# Fitting a nanobody to an immunity protein

How does a binder cover a surface where greasy and charged groups sit side by side? This site on an Immunity protein 63 domain-containing protein from Lactobacillales mixes isoleucines and aromatic rings, which favor burial, with acidic side chains, which need water or a polar partner.

The target sequence is: MSNLELQKKDLLKEIEKLGYSSLRYSIFSEEKPGEWEVVIGYNQVENLYFVYGTMDRGSVNGKHVYHTFQEAKTKFLDFLADIVIINRYYVKEGMPVNYLSPLWDDVTD

The starting binder is a 122-residue nanobody: AVQLQASGGGFVQPGGSLRLSCAASGFINGRLNLGWFRQAPGKEREFVSAIFINPGLAYYADSVKGRFTISRDNSKNTVYLQMNSLRAEDTATYYCAALEIILREKRVKEYWGQGTQVTVSS

A model of the two together, with the target as the first chain:
């Protein structure tokens, strides 16, 4: 079993524990991500982890690289938490949400 | 210190146009969402429009879609609100706001500028 397989299992366990299963994310995937998706990947040539959101295209903060899994994991989970916080705020203020999710459905009105 | 300066308000007849601008300064990074809210006397503040810093995704309240356009000057932390086909119900004080996610507090912090008055009247 590979390091990446173990790390993916760890991330999925944390996502379920936090209740984030309905968010849009991809973990060590070769597929092109969709809109509003948070991505964690690994570059075997550079030996670096990377984390980004597809909603943050082309900015200086669009892609972050890390030498360790723990640093990348922290950033990835924080990014997911940021999505929840801002979309709950959007609902409270009557602003358009990024996408439909149970995580901010219960704050409508 | 974070500062937001709104300008461009005024008096206009129904069907007329105005352009509001908001200059932001004092931010550590340029990744904050910027937008416009408005408040008429005796009413609650309401969302008008917002734009993400990158790549300029724009959002509009239903009441202004097709009439208002938000845009951003990439060389500055400045947003503009072009308001066309103005109606009497658009009369309000318009506020520029910036929105920052504070992860530790699990909330969004709002930064508000001075308002600028828009009056649409015959």
């Amino acid at each position: 079993m590979s390091n990446l397989e173990l790390q993916k299992k760890d991330l999925l366990k944390e996502i379920e524990k936090l209740g984030y299963s309905s968010l849009r994310y991809s973990i060590f995937s070769e597929e092109k991500p969709g809109e509003w998706e948070v991505v964690i990947g690994y570059n075997q040539v550079e030996n670096l982890y990377f984390v980004y959101g597809t909603m943050d295209r082309g900015s200086v903060n669009g892609k972050h690289v890390y030498h360790t899994f723990q640093e990348a994991k922290t950033k990835f989970l924080d990014f997911l938490a940021d999505i929840v916080i801002i979309n709950r705020y959007y609902v409270k203020e009557g602003m358009p949400v990024n996408y439909l999710s149970p995580l901010w459905d219960d704050v409508t009105d | 210190a974070v500062q937001l300066q709104a300008s461009g308000g005024g008096f206009v007849q129904p069907g007329g146009s105005l352009r509001l601008s908001c200059a932001a300064s004092g931010f550590i990074n340029g990744r904050l969402n910027l937008g416009w809210f408005r408040q008429a006397p005796g009413k609650e503040r309401e969302f008008v429009s917002a734009i993400f810093i990158n790549p300029g995704l724009a959002y509009y309240a239903d009441s202004v879609k097709g009439r208002f356009t938000i845009s951003r000057d990439n060389s500055k932390n400045t947003v503009y609100l072009q308001m066309n086909s103005l109606r009497a119900e658009d009369t309000a004080t318009y506020y520029c706001a910036a929105l920052e996610i504070i992860l530790r507090e699990k909330r969004v912090k709002e930064y508000w500028g001075q308002g600028t008055q828009v009056t649409v009247s015959s």

Every structure and binding outcome here is a computer prediction, and none is measured. Residues are numbered sequentially along each chain, not by an antibody scheme. Each mutant is made from the best design so far, called the reference, and its replacements carry forward only if it does better.

## 1. L103M

Does L103M hurt binding? No, predicted binding is essentially unchanged. In the binder's CDR3 loop, Leu103 rests against target Asp78, while methionine meets Ile85 instead. The pose shifts, with binder Tyr59 gaining target Tyr90 and binder Val108 losing target Ile86. These trades may cancel, and the reference keeps leucine.

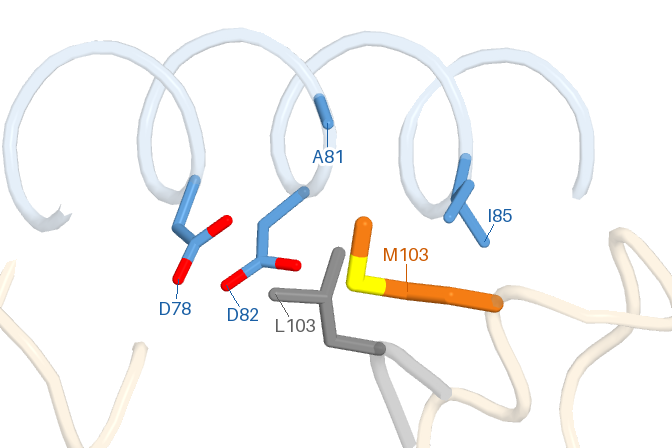
L103M, with the old side chain in gray, the new one in orange, and target Asp78, Ala81, Asp82 and Ile85 in blue. The close-ups each come from a single predicted structure, whose polar contacts are dashed; the description keeps to bonds found in a majority of the models.

## 2. L57R

Should we expect L57R to change binding? Yes, the prediction is for the worse. Leu57 in CDR2 lies against target Trp36, and with arginine the binder cannot be placed reliably. A charged group may be a poor substitute in this hydrophobic contact.

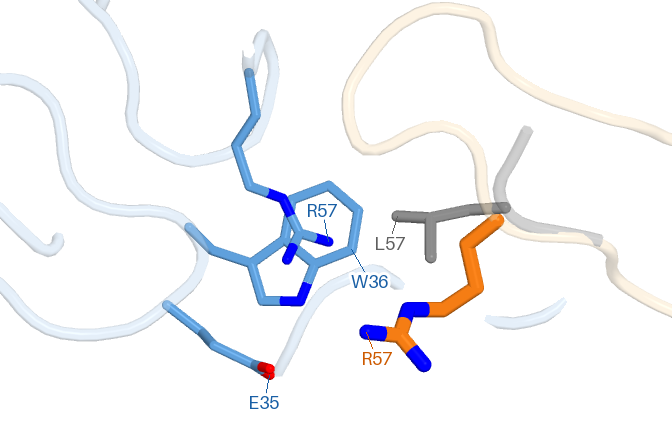
L57R laid onto the reference pose, near target Glu35, Trp36 and Arg57.

## 3. V108T

What is the expected effect of V108T? It should diminish binding. Val108 in CDR3 touches target Ile86 and Tyr89, whereas the mutant's pose is uncertain. Threonine has nearly valine's shape, so the likely cost is putting a hydroxyl in nonpolar surroundings.

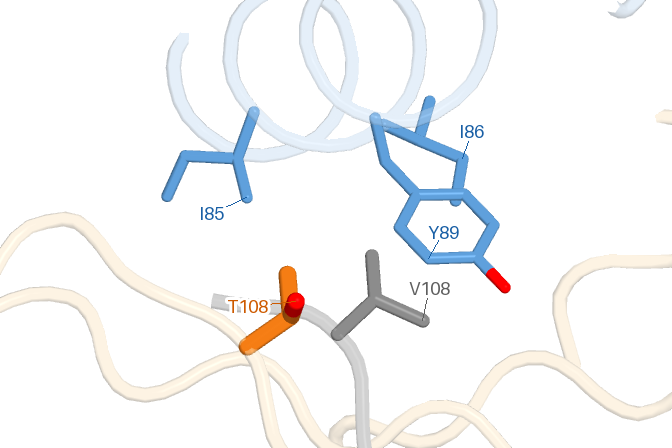
V108T beside target Ile85, Ile86 and Tyr89.

## 4. V108Y

Does V108Y reduce the binder's hold? Yes, the predicted hold is weaker. No dependable arrangement replaces valine's contacts with target Ile86 and Tyr89. Tyrosine offers plenty of surface for packing, but may be too large here.

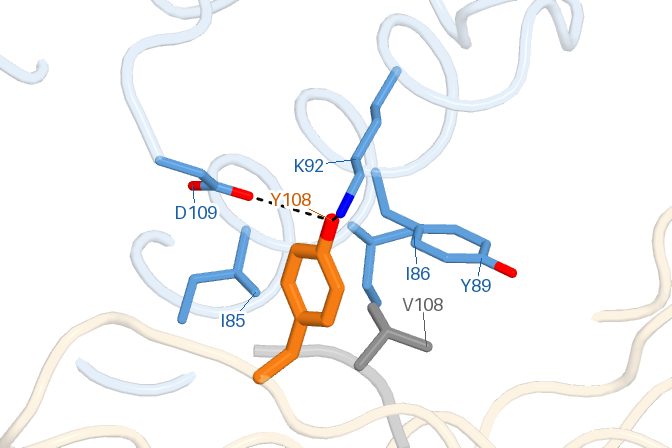
V108Y with target Ile85, Ile86, Tyr89 and Lys92.

## 5. N54L and E100G

Are N54L and E100G likely to strengthen binding? No, they are predicted to weaken it. Asn54 in CDR2 only grazes target Met55 and Ser59, and Glu100 in CDR3 has no consistent target partner. Such sparse contacts explain neither the decline nor the mutant's uncertain pose, and either replacement could be responsible.

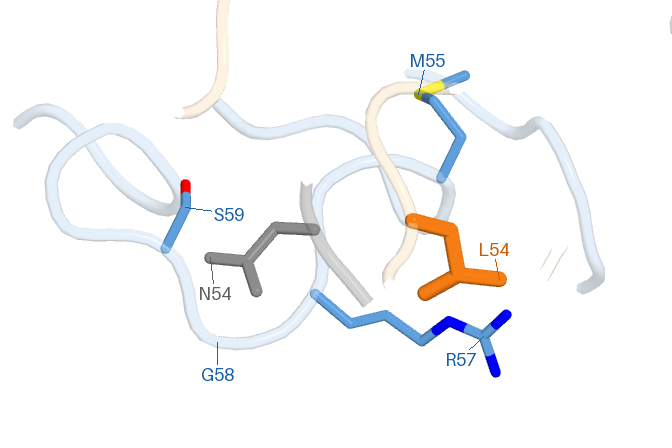
N54L laid onto the reference pose, near target Met55, Arg57, Gly58 and Ser59.

## 6. G56S and L57M

Do G56S and L57M hurt binding? No, they help in the prediction, and this mutant becomes the reference. In CDR2, position 56 has no steady target contact before or after, while methionine keeps leucine's contact with target Trp36. The pose shifts. Serine may restrain the loop, or flexible methionine may fit the ring better, but their effects cannot be separated.

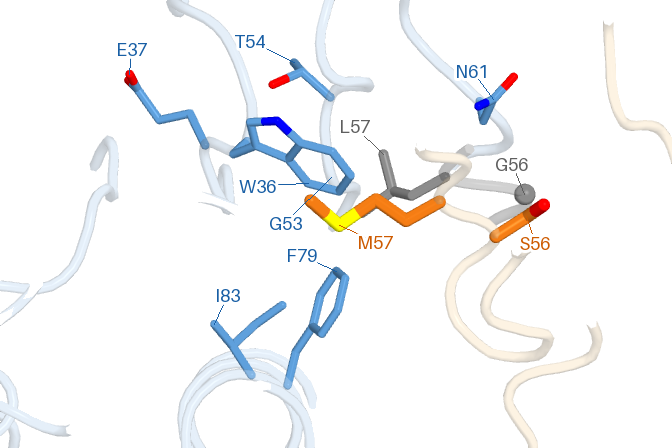
G56S and L57M, with the old binder laid onto the new pose, near target Trp36, Asn61, Phe79 and Ile83.

## 7. L99I

Should L99I leave binding intact? No, computed binding gets worse. Both side chains at this CDR3 position meet target Tyr89, and binder Pro55 even gains a contact with target Met55. The contacts do not explain the loss, though isoleucine's branch next to the backbone may fit less comfortably.

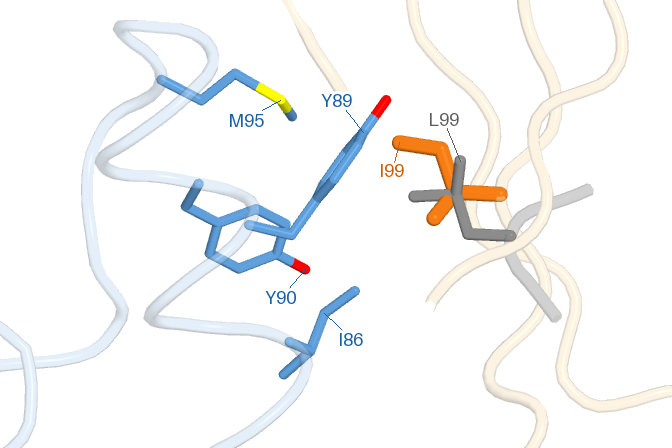
L99I among target Ile86, Tyr89, Tyr90 and Met95.

## 8. I101Y and K106D

What should I101Y and K106D do to binding? They are expected to diminish it greatly. In CDR3, Ile101 nestles against target Asp82, Ile85 and Ile86, while Lys106 only brushes Ile85. The mutant has no reliable pose. The ring may crowd the target helix, and the added negative charge may be unwelcome near its acidic residues.

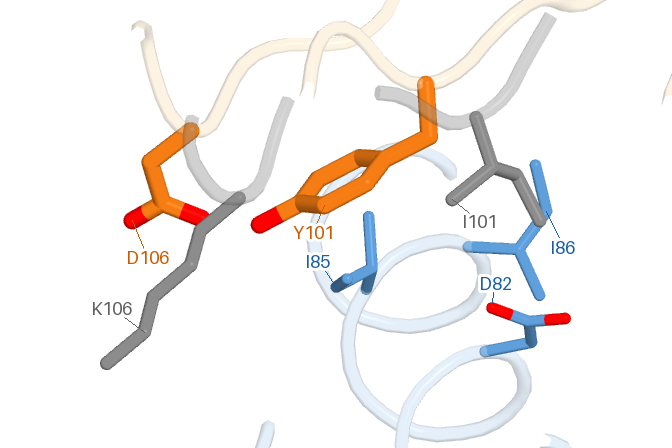
I101Y and K106D laid onto the reference pose, by target Asp82, Ile85 and Ile86.

## 9. F52Y and L99T

Do F52Y and L99T loosen the hold? Yes, the modelled hold is far weaker. Phe52 in CDR2 has no steady target partner in this reference, while Leu99 leans on target Tyr89. The mutant's placement is unclear. A smaller, more polar residue at 99 is a plausible cause, but the new hydroxyl at 52 could also matter.

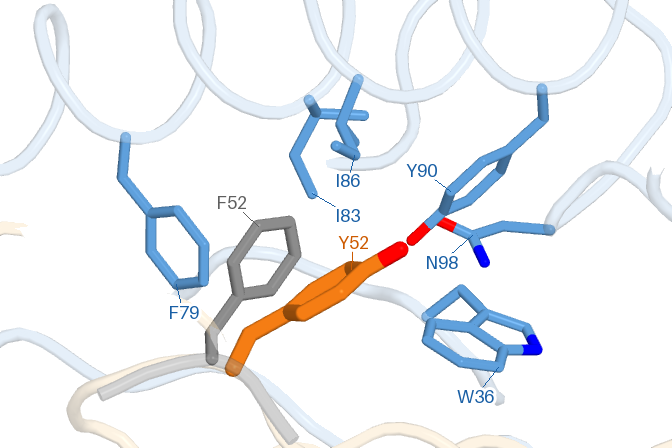
F52Y laid onto the reference pose, near target Trp36, Phe79, Ile83 and Ile86.

## 10. V108Y

Is V108Y likely to strengthen binding now that Ser56 and Met57 are present? No, it is predicted to weaken it sharply. Binder Val108 still sits against target Ile86 and Tyr89, and tyrosine again leaves the pose unresolved. A loss in both backgrounds supports the idea that space here is limited.

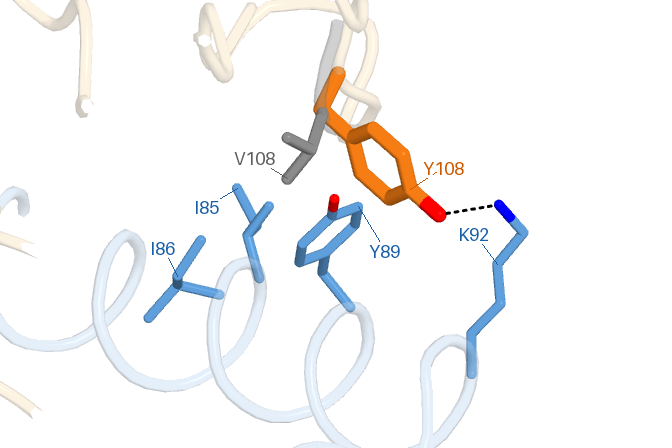
V108Y beside target Ile85, Ile86, Tyr89 and Lys92.

## 11. I101Y

Does I101Y alone hurt binding? Yes, predicted binding suffers. Isoleucine's fit against target Asp82, Ile85 and Ile86 gives way to an uncertain pose, perhaps because the ring is too bulky. The larger loss in mutant 8 suggests that K106D adds its own penalty there.

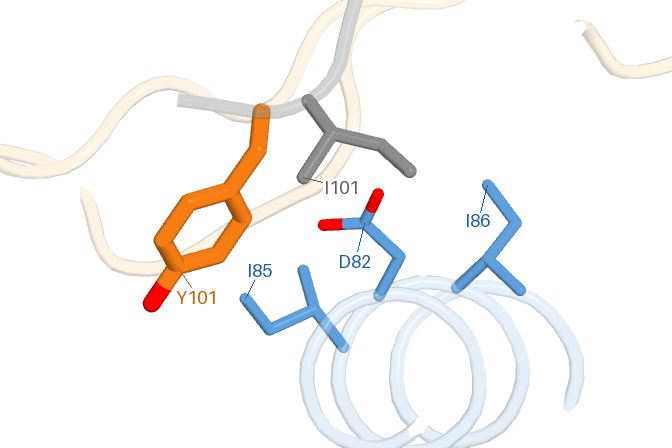
I101Y laid onto the reference pose, against target Asp82, Ile85 and Ile86.

## 12. R107N

Should we expect R107N to preserve binding or change it? The prediction is a change for the worse. Arginine and asparagine at this CDR3 position both just skim target Ile85, and binder Met57 gains target Met55. These contacts offer no clear explanation, although losing positive charge near an acidic surface might matter.

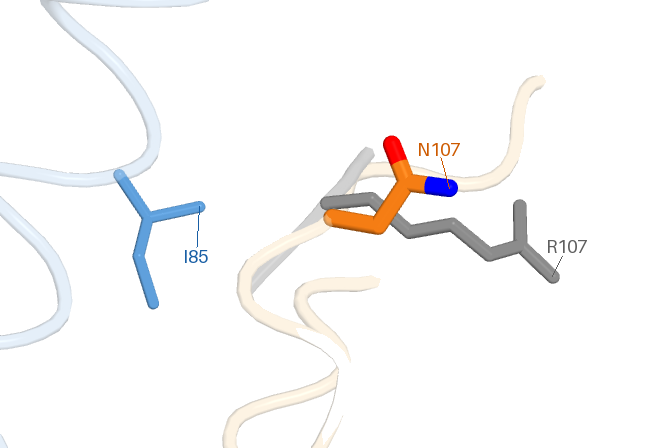
R107N next to target Ile85.

## 13. P55K and L99Y

What is the expected effect of P55K with L99Y? Binding should fall steeply. Pro55 in CDR2 touches target Phe79, and binder Leu99 touches target Tyr89, but the mutant cannot be positioned with confidence. A charge beside the first ring, extra bulk beside the second, or both could be to blame.

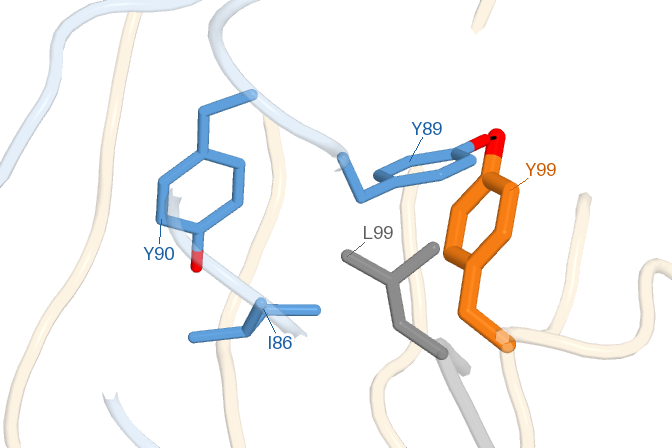
L99Y with target Ile86, Tyr89 and Tyr90.

## 14. R31Y

Does R31Y reduce the hold on the target? Yes, the computed hold is reduced. In this reference, Arg31 of CDR1 forms salt bridges with target Asp78 and Asp82. Neutral tyrosine finds no lasting partner. Binder Pro55 picks up target Met55, apparently too little to repay the lost charge pairing.

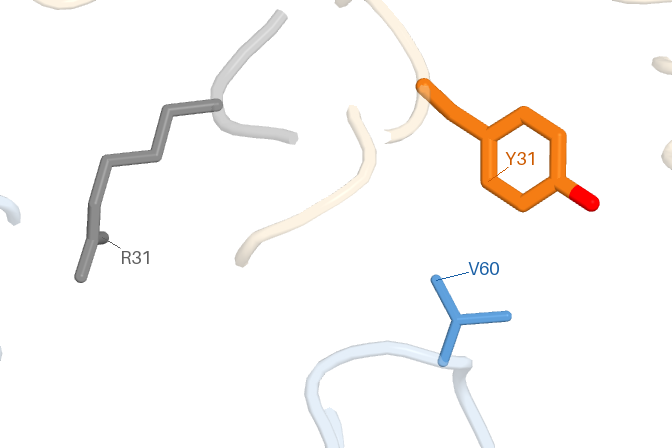
R31Y, with the old binder laid onto the new pose, near target Val60.

## 15. Y59V

Is Y59V likely to strengthen binding? No, weaker binding is predicted. Tyr59 in CDR2 spans target Trp36 and Tyr90, whereas valine touches Pro96 instead. The short side chain probably cannot reach across both aromatic partners.

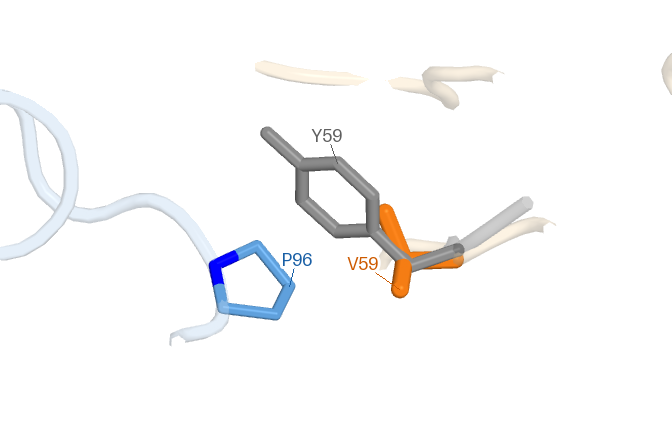
Y59V, with the old binder laid onto the new pose, beside target Pro96.

## 16. R107F and V108I

Do R107F and V108I hurt binding? Yes, the predicted loss is large. Binder Arg107 lightly touches target Ile85, Val108 meets Ile86 and Tyr89, and the mutant lacks a trustworthy pose. Lost charge and added bulk would each fit earlier results, but neither replacement is tested alone.

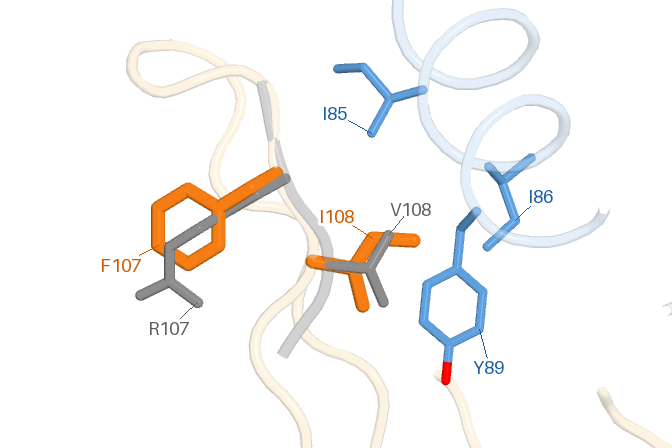
R107F and V108I by target Ile85, Ile86 and Tyr89.

## 17. P55I

Should we expect P55I to change binding? Yes, the prediction is far better, and this mutant becomes the reference. Isoleucine keeps proline's contact with target Phe79, and new contacts appear elsewhere: binder Asn33, Phe47 and Phe52 meet target Ile86, Tyr90 and Asp82, respectively. Lifting proline's backbone constraint while staying hydrophobic may let CDR2, and the surface around it, settle closer.

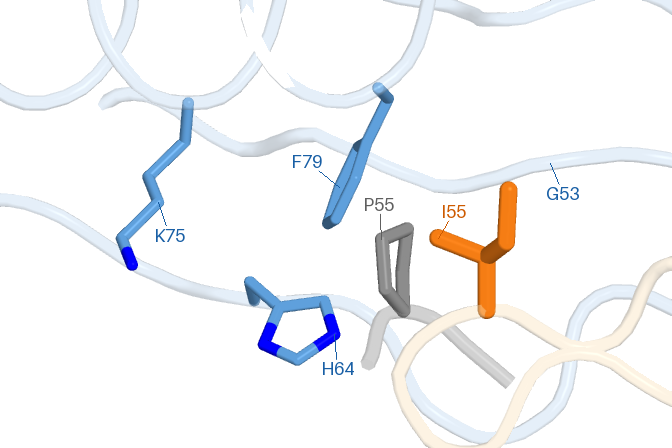
P55I among target Gly53, His64, Lys75 and Phe79.

## 18. M57K and L99Y

What should M57K and L99Y do to binding? They are expected to diminish it severely. Binder Met57 now lies against target Trp36 and Ile83, and binder Leu99 against target Tyr89 and Tyr90. The mutant has no convincing pose. Charge at 57 recalls L57R, and tyrosine may crowd position 99, but their shares of the loss are unknown.

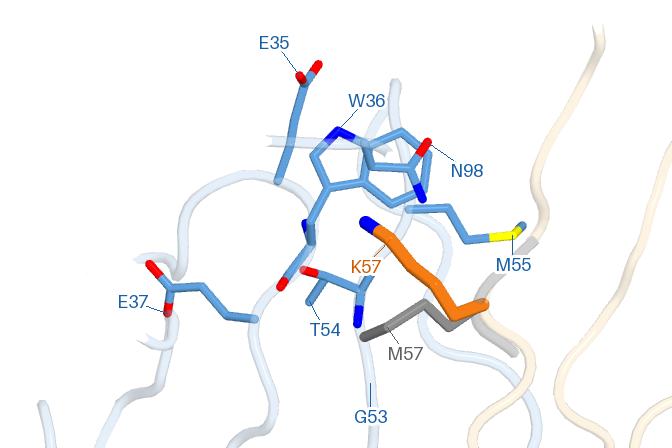
M57K laid onto the reference pose, near target Glu35, Trp36, Glu37 and Met55.

## 19. Y59L

Does Y59L loosen the hold? Yes, the predicted hold is much weaker. Binder Tyr59 hydrogen-bonds to target Asn87 and contacts Tyr90, Val97 and Asn98, of which leucine keeps only Tyr90. Binder Phe47 and Phe52 also lose target Tyr90 and Ile83, respectively, and Ser56 loses its hydrogen bond to the target's Asn61 backbone. The tyrosine seems to help seat the wider interface.

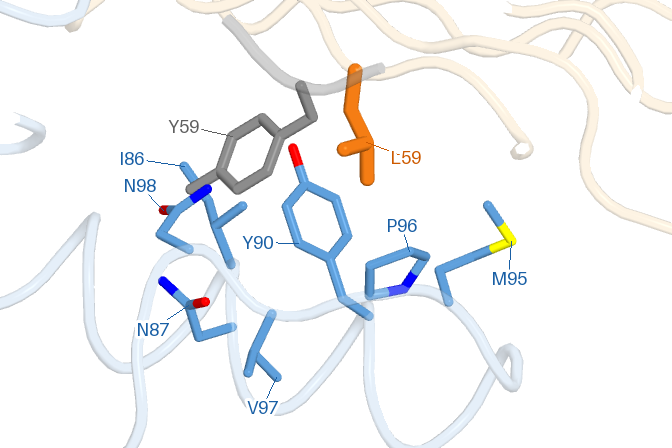
Y59L with target Asn87, Tyr90, Val97 and Asn98.

## What this target wants

The best design is mutant 17, which carries G56S, L57M and P55I. It has a confidently modelled interface and is predicted to bind far better than the start.

Its sequence is: AVQLQASGGGFVQPGGSLRLSCAASGFINGRLNLGWFRQAPGKEREFVSAIFINISMAYYADSVKGRFTISRDNSKNTVYLQMNSLRAEDTATYYCAALEIILREKRVKEYWGQGTQVTVSS

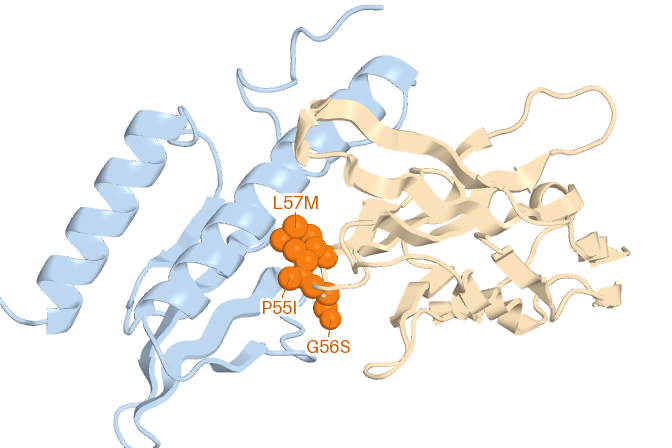
The final complex, with the target in pale blue, the binder in pale orange, and the side chains from P55I, G56S and L57M as orange spheres.

The predictions favor closely sized aliphatic side chains along the target helix: binder Ile101 against Ile85 and Ile86, and binder Leu99 and Val108 against Tyr89. In CDR2, they favor hydrophobic Ile55 on target Phe79 and Met57 on target Trp36 and Ile83, the latter tested as an improvement only together with Ser56. Binder Phe52 also meets the helix, and framework Phe37 and Phe47 cover target Met95, though no mutant isolates their contributions.

Polar groups are favored where they have partners. Binder Arg31 supplies positive charge for target Asp78 and Asp82, while binder Tyr59 offers both a ring for target Tyr90 and a hydrogen bond for Asn87.

The predictions disfavor positive charge at binder position 57, tyrosine at 101 or 108, aliphatic substitutes for Tyr59, and giving up Arg31 or Arg107. Even L99I and V108T lower predicted binding, so at those positions a side chain of similar size is not enough.